Interviewer: What is the target?

Designer: It is a DOMON domain-containing protein from Gemmatimonas groenlandica, and the sequence may cover just one domain. The binder is a minibinder of 69 residues. Every structure and outcome discussed here is computed, and none comes from a binding measurement.

Interviewer: Here are the two starting sequences.

Target: MPAATPAAPAADSGAVLALDGEGLRVFLQPSGAARLIAFGDARSVVVATVTRLRGGIQPEIAENLECRATVATWPTSGLQLWFTSDSADSAARFIGWSLGGRAPTDSTMPKLTTPSGIGLGSTRAALDSVYVARVARSSLGVEFSAGGLAGILATARPDAPIQNLWAGQVCLAR

Starting binder: MRLTPRERQERIDIMGFIARYYPEAHERFYRRHRRAANREEFLLAVFADMEAAGLIEIDGDGEITLNFR

Predicted complex (target, then binder):
């Protein structure tokens, strides 16, 4: 017969936000219970969830009329979430995320990575250890695709770092 | 039994997470299955083993929930 008092360390006392090729993934700590914030989810839910997991820091939200998208940006990390930009009568949907190539400005914040630790600054060798990556030169540079992830490597060498990383539909000037 | 490319990648990602956050569990299950013939056989065996041990659940839709307490 379980005692009521020792039954409940809170399952959601912490969480890890991770990058995913089909959205973002949240792992609750200490249990490790996982949820996918999937492309197609409503903007209000996605922004609220990510804001909470990023310490309550509100993003800067702006319309990009050329890309027909709304973009939420967390400036200190460079994380951008991309949403459909419909009329005011339509709920916007999560369609992509991107990380820029700049170093984090706050070293106390955890780096955003995939569950396995792939993020900005990871080498091509590290990427290849967890993904089957295809790499080719494009108008953006040394571009890779790996599962649902895409990005830019500094060079094609095994020790070259990832400079940009994204997934889903992200409007890039090509 | 075979995994789709998406299911395989999800399991690789989850194993990477377990290696980072639950290293003793990772070492235990990795060692028991290191002789698998390939990555897919390894992933199938390790995830079945963890499920039998109650450390994960895989529901009818294929969603994986970790339960490392």
């Amino acid at each position: 017969m379980p005692a009521a008092t020792p039954a409940a360390p809170a399952a959601d006392s912490g969480a890890v936000l991770a990058l995913d090729g089909e959205g973002l993934r949240v792992f609750l700590q200490p249990s490790g219970a996982a949820r996918l914030i999937a492309f197609g989810d409503a903007r209000s839910v996605v922004v609220a969830t990510v804001t909470r997991l990023r310490g309550g820091i509100q993003p800067e939200i702006a319309e990009n009329l050329e890309c027909r998208a709304t973009v939420a940006t967390w400036p200190t990390s460079g994380l951008q979430l991309w949403f459909t930009s419909d009329s005011a009568d339509s709920a916007a949907r999560f369609i992509g995320w991107s990380l820029g190539g700049r170093a984090p400005t706050d070293s106390t914040m955890p780096k955003l990575t995939t569950p396995s630790g792939i993020g900005l600054g990871s080498t091509r060798a590290a990427l290849d250890s967890v993904y089957v990556a295809r790499v080719a030169r494009s108008s953006l540079g040394v571009e890779f695709s790996a599962g649902g992830l895409a990005g830019i490597l500094a060079t094609a060498r095994p020790d070259a770092p990832i400079q940009n990383l994204w997934a889903g539909q992200v409007c890039l000037a090509r | 039994m075979r995994l789709t490319p998406r299911e395989r990648q999800e399991r690789i990602d989850i194993m990477g997470f377990i290696a980072r956050y639950y290293p003793e569990a990772h070492e235990r299950f990795y060692r028991r299955h290191r002789r698998a013939a390939n990555r897919e056989e390894f992933l199938l065996a390790v995830f079945a083993d963890m499920e039998a041990a109650g450390l994960i659940e895989i529901d009818g839709d294929g969603e994986i929930t970790l339960n490392f307490r």

What is the site like?

Designer: The target's strands present the hydrophobic V16 and F27, with a loop around P115 nearby. The site also includes a charged patch of D20, E22 and R25, and a stretch around V130 and Y131. The binder lays its first helix across these, while its second strand and tail meet target residues S31 to A33.

Interviewer: The first candidate is Q9→Y + R20→N. How does it fare?

Designer: Predicted affinity falls. Both positions are in the binder's first helix. Q9 hydrogen-bonds to the backbone of target V130 and rests against Y131. R20 hydrogen-bonds to target T113 and the backbone of T114 and P115, and lies along S116 and G117. Asparagine may be too short for that role, and tyrosine too bulky to replace glutamine, but the candidate has no reliable pose to show either. The starting binder remains the working design.

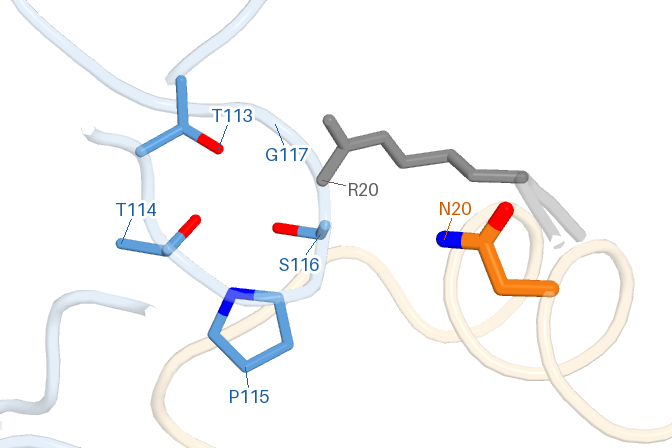
R20→N is laid onto the earlier design's pose beside target T113 to G117, with the old side chain gray, the new one orange and target residues blue. These views use one predicted model apiece and draw its polar contacts as dashes; the text goes by what most predictions agree on, which may be fewer bonds.

Interviewer: What about F17→M + N67→T?

Designer: Again, predicted affinity falls. Binder F17, in the first helix, sits against target V16, F27 and P115 and makes a backbone hydrogen bond with P115. N67, in the tail, only grazes target S31. The candidate cannot be placed with confidence. I suspect the loss of the flat ring, since F17 does much more at the interface, but the pair cannot be separated.

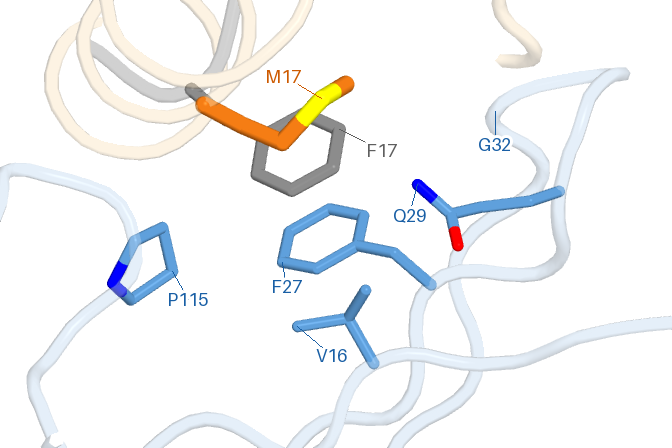
F17→M is shown with target V16, F27, Q29, G32 and P115.

Interviewer: And L55→Y?

Designer: Predicted affinity rises sharply, and this becomes the working design. Position 55 lies in a binder loop, where neither leucine nor tyrosine keeps any steady contact with the target, so the contacts do not explain the gain. The larger ring might help settle the binder's own fold, though that is a guess.

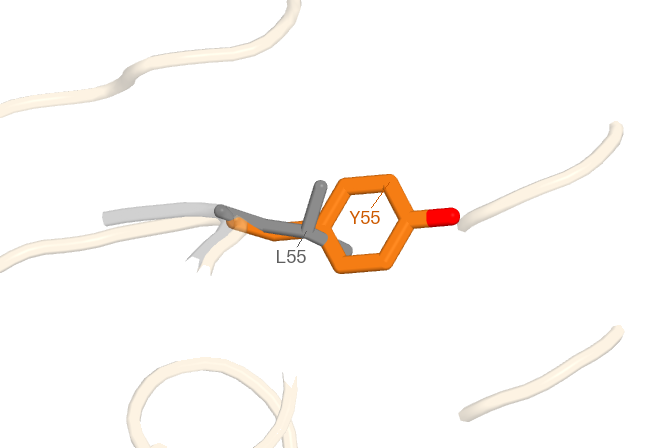
L55→Y is shown, with no target residue close enough to be drawn.

Interviewer: What does F17→L do?

Designer: It brings a large fall in predicted affinity. The phenylalanine's fit against target V16, F27 and P115 gives way to an uncertain pose, and this time only one residue has changed. Leucine is hydrophobic too, so that property alone seems insufficient. The patch probably needs the breadth and flatness of an aromatic ring. F17 stays.

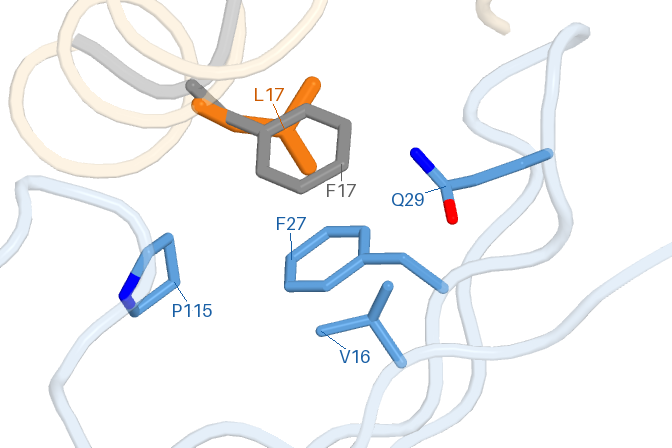
F17→L is shown with target V16, F27, Q29 and P115.

Interviewer: How about F17→Y + Y21→H?

Designer: Predicted affinity rises, and both edits enter the working design. Y17 keeps the contacts with target V16, F27 and P115, including the backbone bond, and adds a hydrogen bond to Q29. One helical turn along, H21 leans on V16 as the tyrosine did. Binder Y22 loses its own bond to Q29, so that target residue changes partners. A ring with a polar tip plausibly suits a hydrophobic patch with a polar rim, but the gain belongs to the pair.

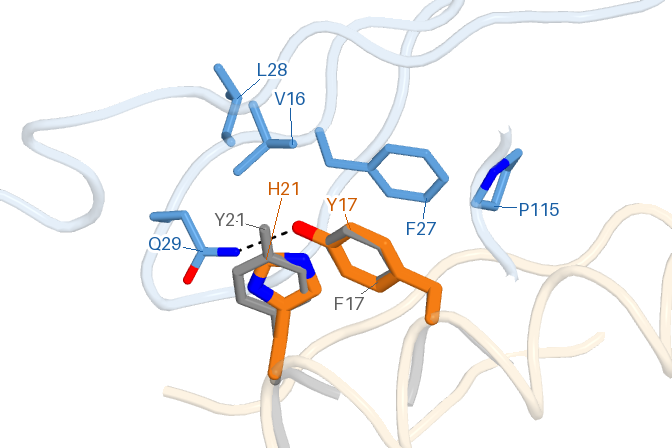
F17→Y and Y21→H are shown with target V16, F27, L28, Q29 and P115.

Interviewer: Next is I12→L + F68→L.

Designer: Predicted affinity falls steeply, so neither is kept. I12, in the first helix, nestles against target V130, whereas L12 only brushes V130 and S116. In the tail, L68 retains the backbone hydrogen bond that F68 makes with target S31. The visible loss is therefore at position 12, where moving a branch of the side chain may loosen the fit, although removing the ring at 68 could also matter.

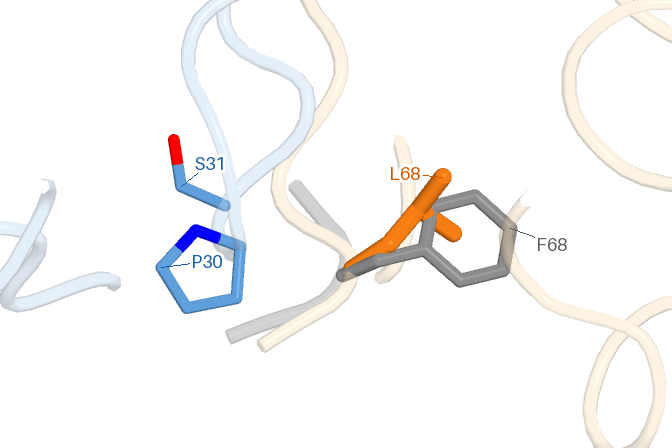
F68→L is shown with target P30 and S31.

Interviewer: What happens with G16→S + Y17→S?

Designer: There is a large fall in predicted affinity, and no dependable pose. Binder G16 lies in light contact with target P115 and S116, where even a small side chain might crowd the loop. Serine at 17 is too small to cover V16 and F27 or likely to reach Q29. Losing the ring could be enough, as it is with leucine, so this says little about position 16.

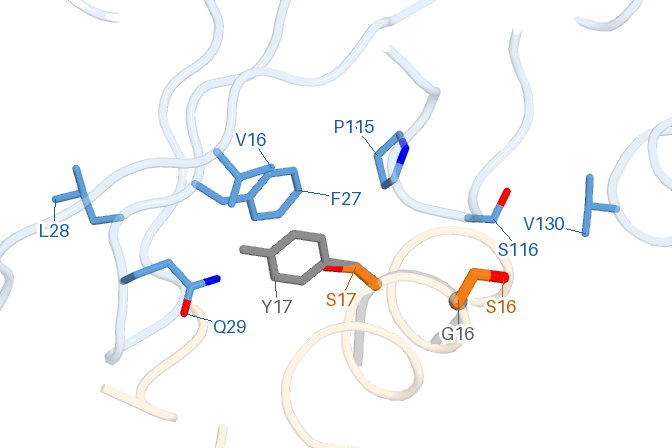
G16→S and Y17→S are laid onto the earlier design's pose, with target residues including V16, F27, Q29, P115 and S116.

Interviewer: And R20→Q + F68→L?

Designer: Here too predicted affinity falls a long way. The working design has R20 bonded to the target's T113 to P115 stretch and F68 bonded through its backbone to S31, while the candidate's placement is unresolved. Glutamine can donate hydrogen bonds but lacks arginine's reach and charge. Still, F68→L has now appeared in two heavy losses, so I cannot pin this on position 20.

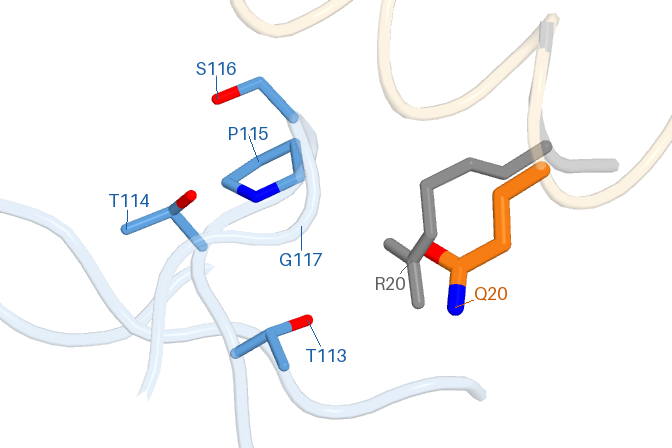
R20→Q is shown with the target loop from T113 to G117.

Interviewer: What does E40→R give?

Designer: A large fall in predicted affinity. Position 40 is in the binder's third helix, and neither glutamate nor arginine holds a steady target contact here. Elsewhere, binder R6 gains contact with target E22, and L66 a backbone hydrogen bond with A33. Those additions do not account for a loss. The working design keeps E40.

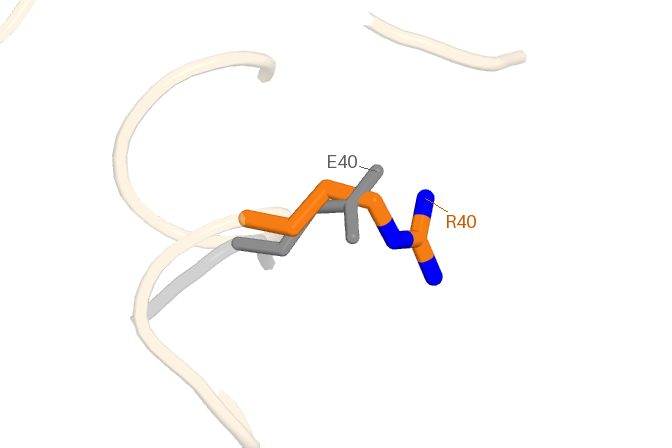
E40→R is shown, with no target residue near enough to be drawn.

Interviewer: How does Y17→E + R69→E do?

Designer: Predicted affinity falls heavily, and the binder has no trustworthy placement. Glutamate at 17 gives up the ring and would put a charge against target V16 and F27, which is generally costly. R69, at the binder's end, makes only glancing contact with target S31. Position 17 is the likelier cause, though the two edits also make the binder considerably more negative.

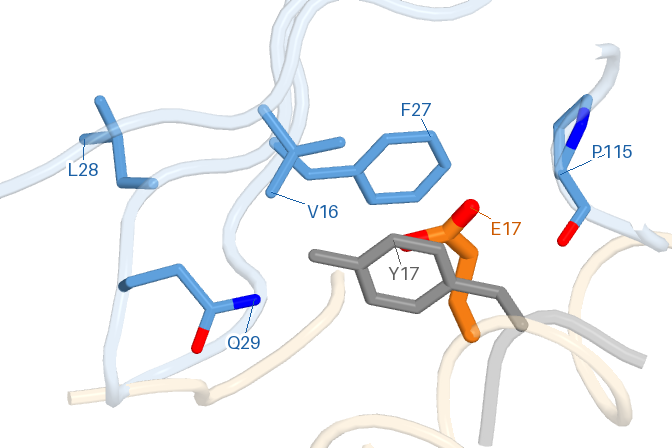
Y17→E is laid onto the earlier design's pose, with target V16, F27, L28, Q29 and P115.

Interviewer: What about I18→V + F42→R?

Designer: Predicted affinity rises, and the working design takes both. Position 18 is in the first helix and 42 in the third, and neither touches the target consistently before or after. The changes appear elsewhere: binder R6 gains a salt bridge with target D20 and contact with E22, while coming near the like-charged R25, and I12 slips off V130. The helices may be sitting a little differently, but neither edit can be credited alone.

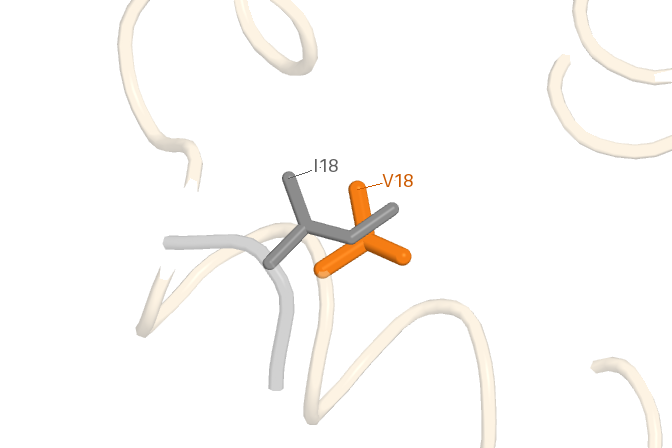
I18→V is shown, with no target residue close enough to be drawn.

Interviewer: Now E40→R comes up again, on this working design.

Designer: This time predicted affinity rises, and the edit is carried forward. E40 now just reaches target V132. R40 lies along V130, Y131 and V132 and hydrogen-bonds to the backbone of D128 and Y131. Binder I12 regains V130, while Y17 loses its packing against P115, R20 its packing against S116, and R39 a bond to the backbone of S129. The two outcomes of E40→R differ only in the presence of I18→V + F42→R, which presumably brings position 40 within reach of the target.

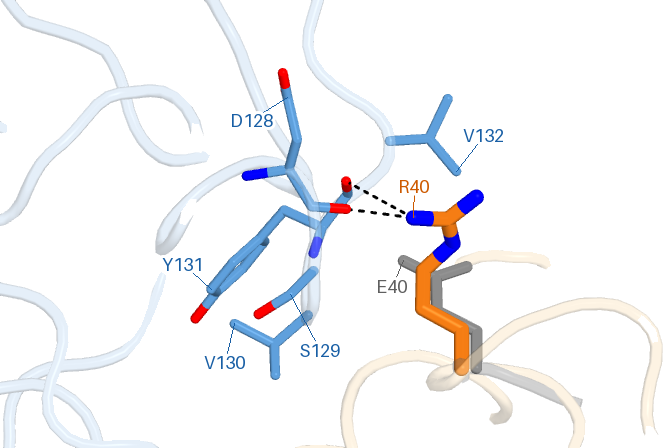
E40→R is shown with the old binder laid onto the new pose, beside target D128 to V132.

Interviewer: And R40→I?

Designer: Predicted affinity is about level, so R40 stays. Isoleucine still sits against target V130 and Y131, but gives up V132 and both backbone bonds, and binder D13 loses a hydrogen bond to Y131. That suggests arginine's charge and bonds are dispensable, and that nonpolar contact, or simply being rid of glutamate, supplies much of the benefit.

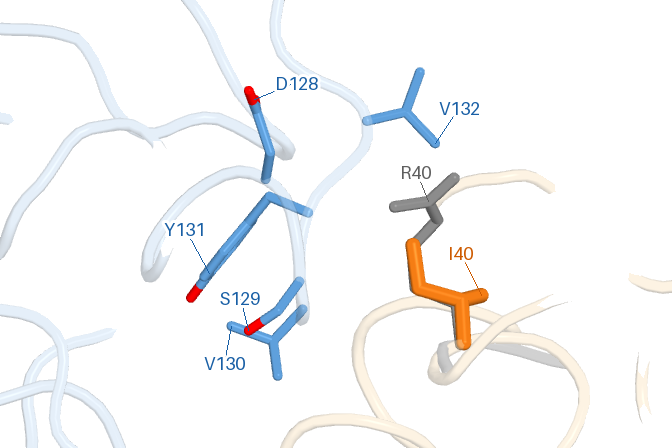
R40→I is shown with target D128, S129, V130, Y131 and V132.

Interviewer: What of R40→K?

Designer: Predicted affinity holds roughly steady, and the working design is unchanged. Lysine reproduces arginine's backbone bonds to target D128 and Y131 and its contacts with V130, Y131 and V132. Binder R39 adds a hydrogen bond to S129. All three interchangeable residues lay carbon against V130 and Y131, which may be what counts.

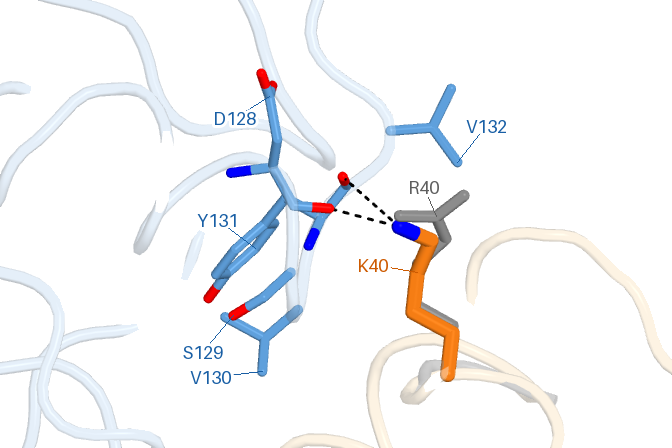
R40→K is shown with target D128, S129, V130, Y131 and V132.

Interviewer: How does E10→M + R20→L fare?

Designer: Predicted affinity falls sharply, and both are dropped. In the first helix, M10 keeps E10's contact with target R25 but cannot form its salt bridge. R20 by now only skims the T113 to G117 loop, and L20 settles against S116. Binder R6 loses its salt bridge with target D20, though it also moves away from R25, and R40 loses V130. New contacts from Y17 to P115 and from Y22 to the backbone of P30 evidently do not compensate. The broken charge pairs are a plausible cause, but neither edit is isolated.

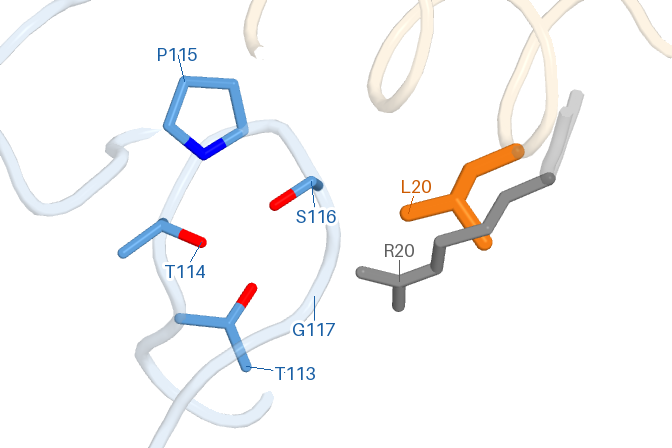
R20→L is shown with the target loop from T113 to G117.

Interviewer: Which design is the best overall?

Designer: The one carrying F17→Y + I18→V + Y21→H + E40→R + F42→R + L55→Y. Its predicted affinity is far above that of the start, and its interface is modelled with confidence.

Final binder: MRLTPRERQERIDIMGYVARHYPEAHERFYRRHRRAANRRERLLAVFADMEAAGYIEIDGDGEITLNFR

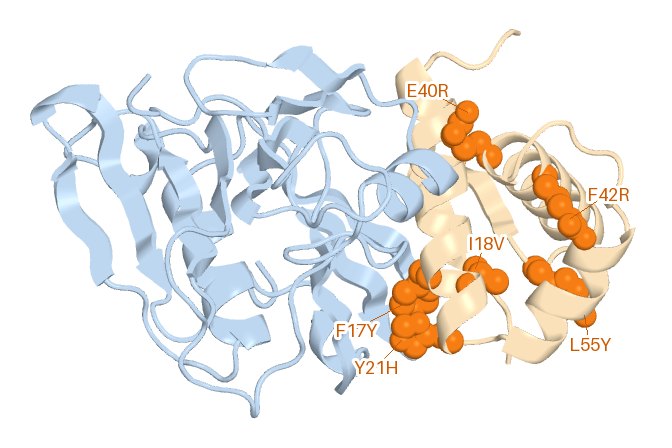
The whole final complex is shown with the target pale blue, the binder pale orange and the side chains that differ from the start as orange spheres.

Interviewer: So what does this target want from a binder?

Designer: Most clearly, the predictions favor an aromatic ring at binder position 17 against target V16 and F27, with tyrosine also reaching Q29. Every candidate without that ring loses ground. At 40 they favor arginine, lysine or isoleucine against V130 and Y131, but arginine helps only once V18 and R42 are present, and the other two appear only in that setting. They also favor Y55, for reasons the interface does not reveal.

The rest of the modelled interface pairs binder R6 with target D20 and E22, E10 with R25, Q9, I12 and D13 with V130 and Y131, and I14 with F27. Binder I64 and L66 make backbone bonds to target A34 and G32. On weaker evidence from paired edits, the predictions favor keeping the acid at 10, isoleucine at 12, arginine at 20 and phenylalanine at 68. Above all, they favor avoiding small, aliphatic or charged replacements for the ring at 17.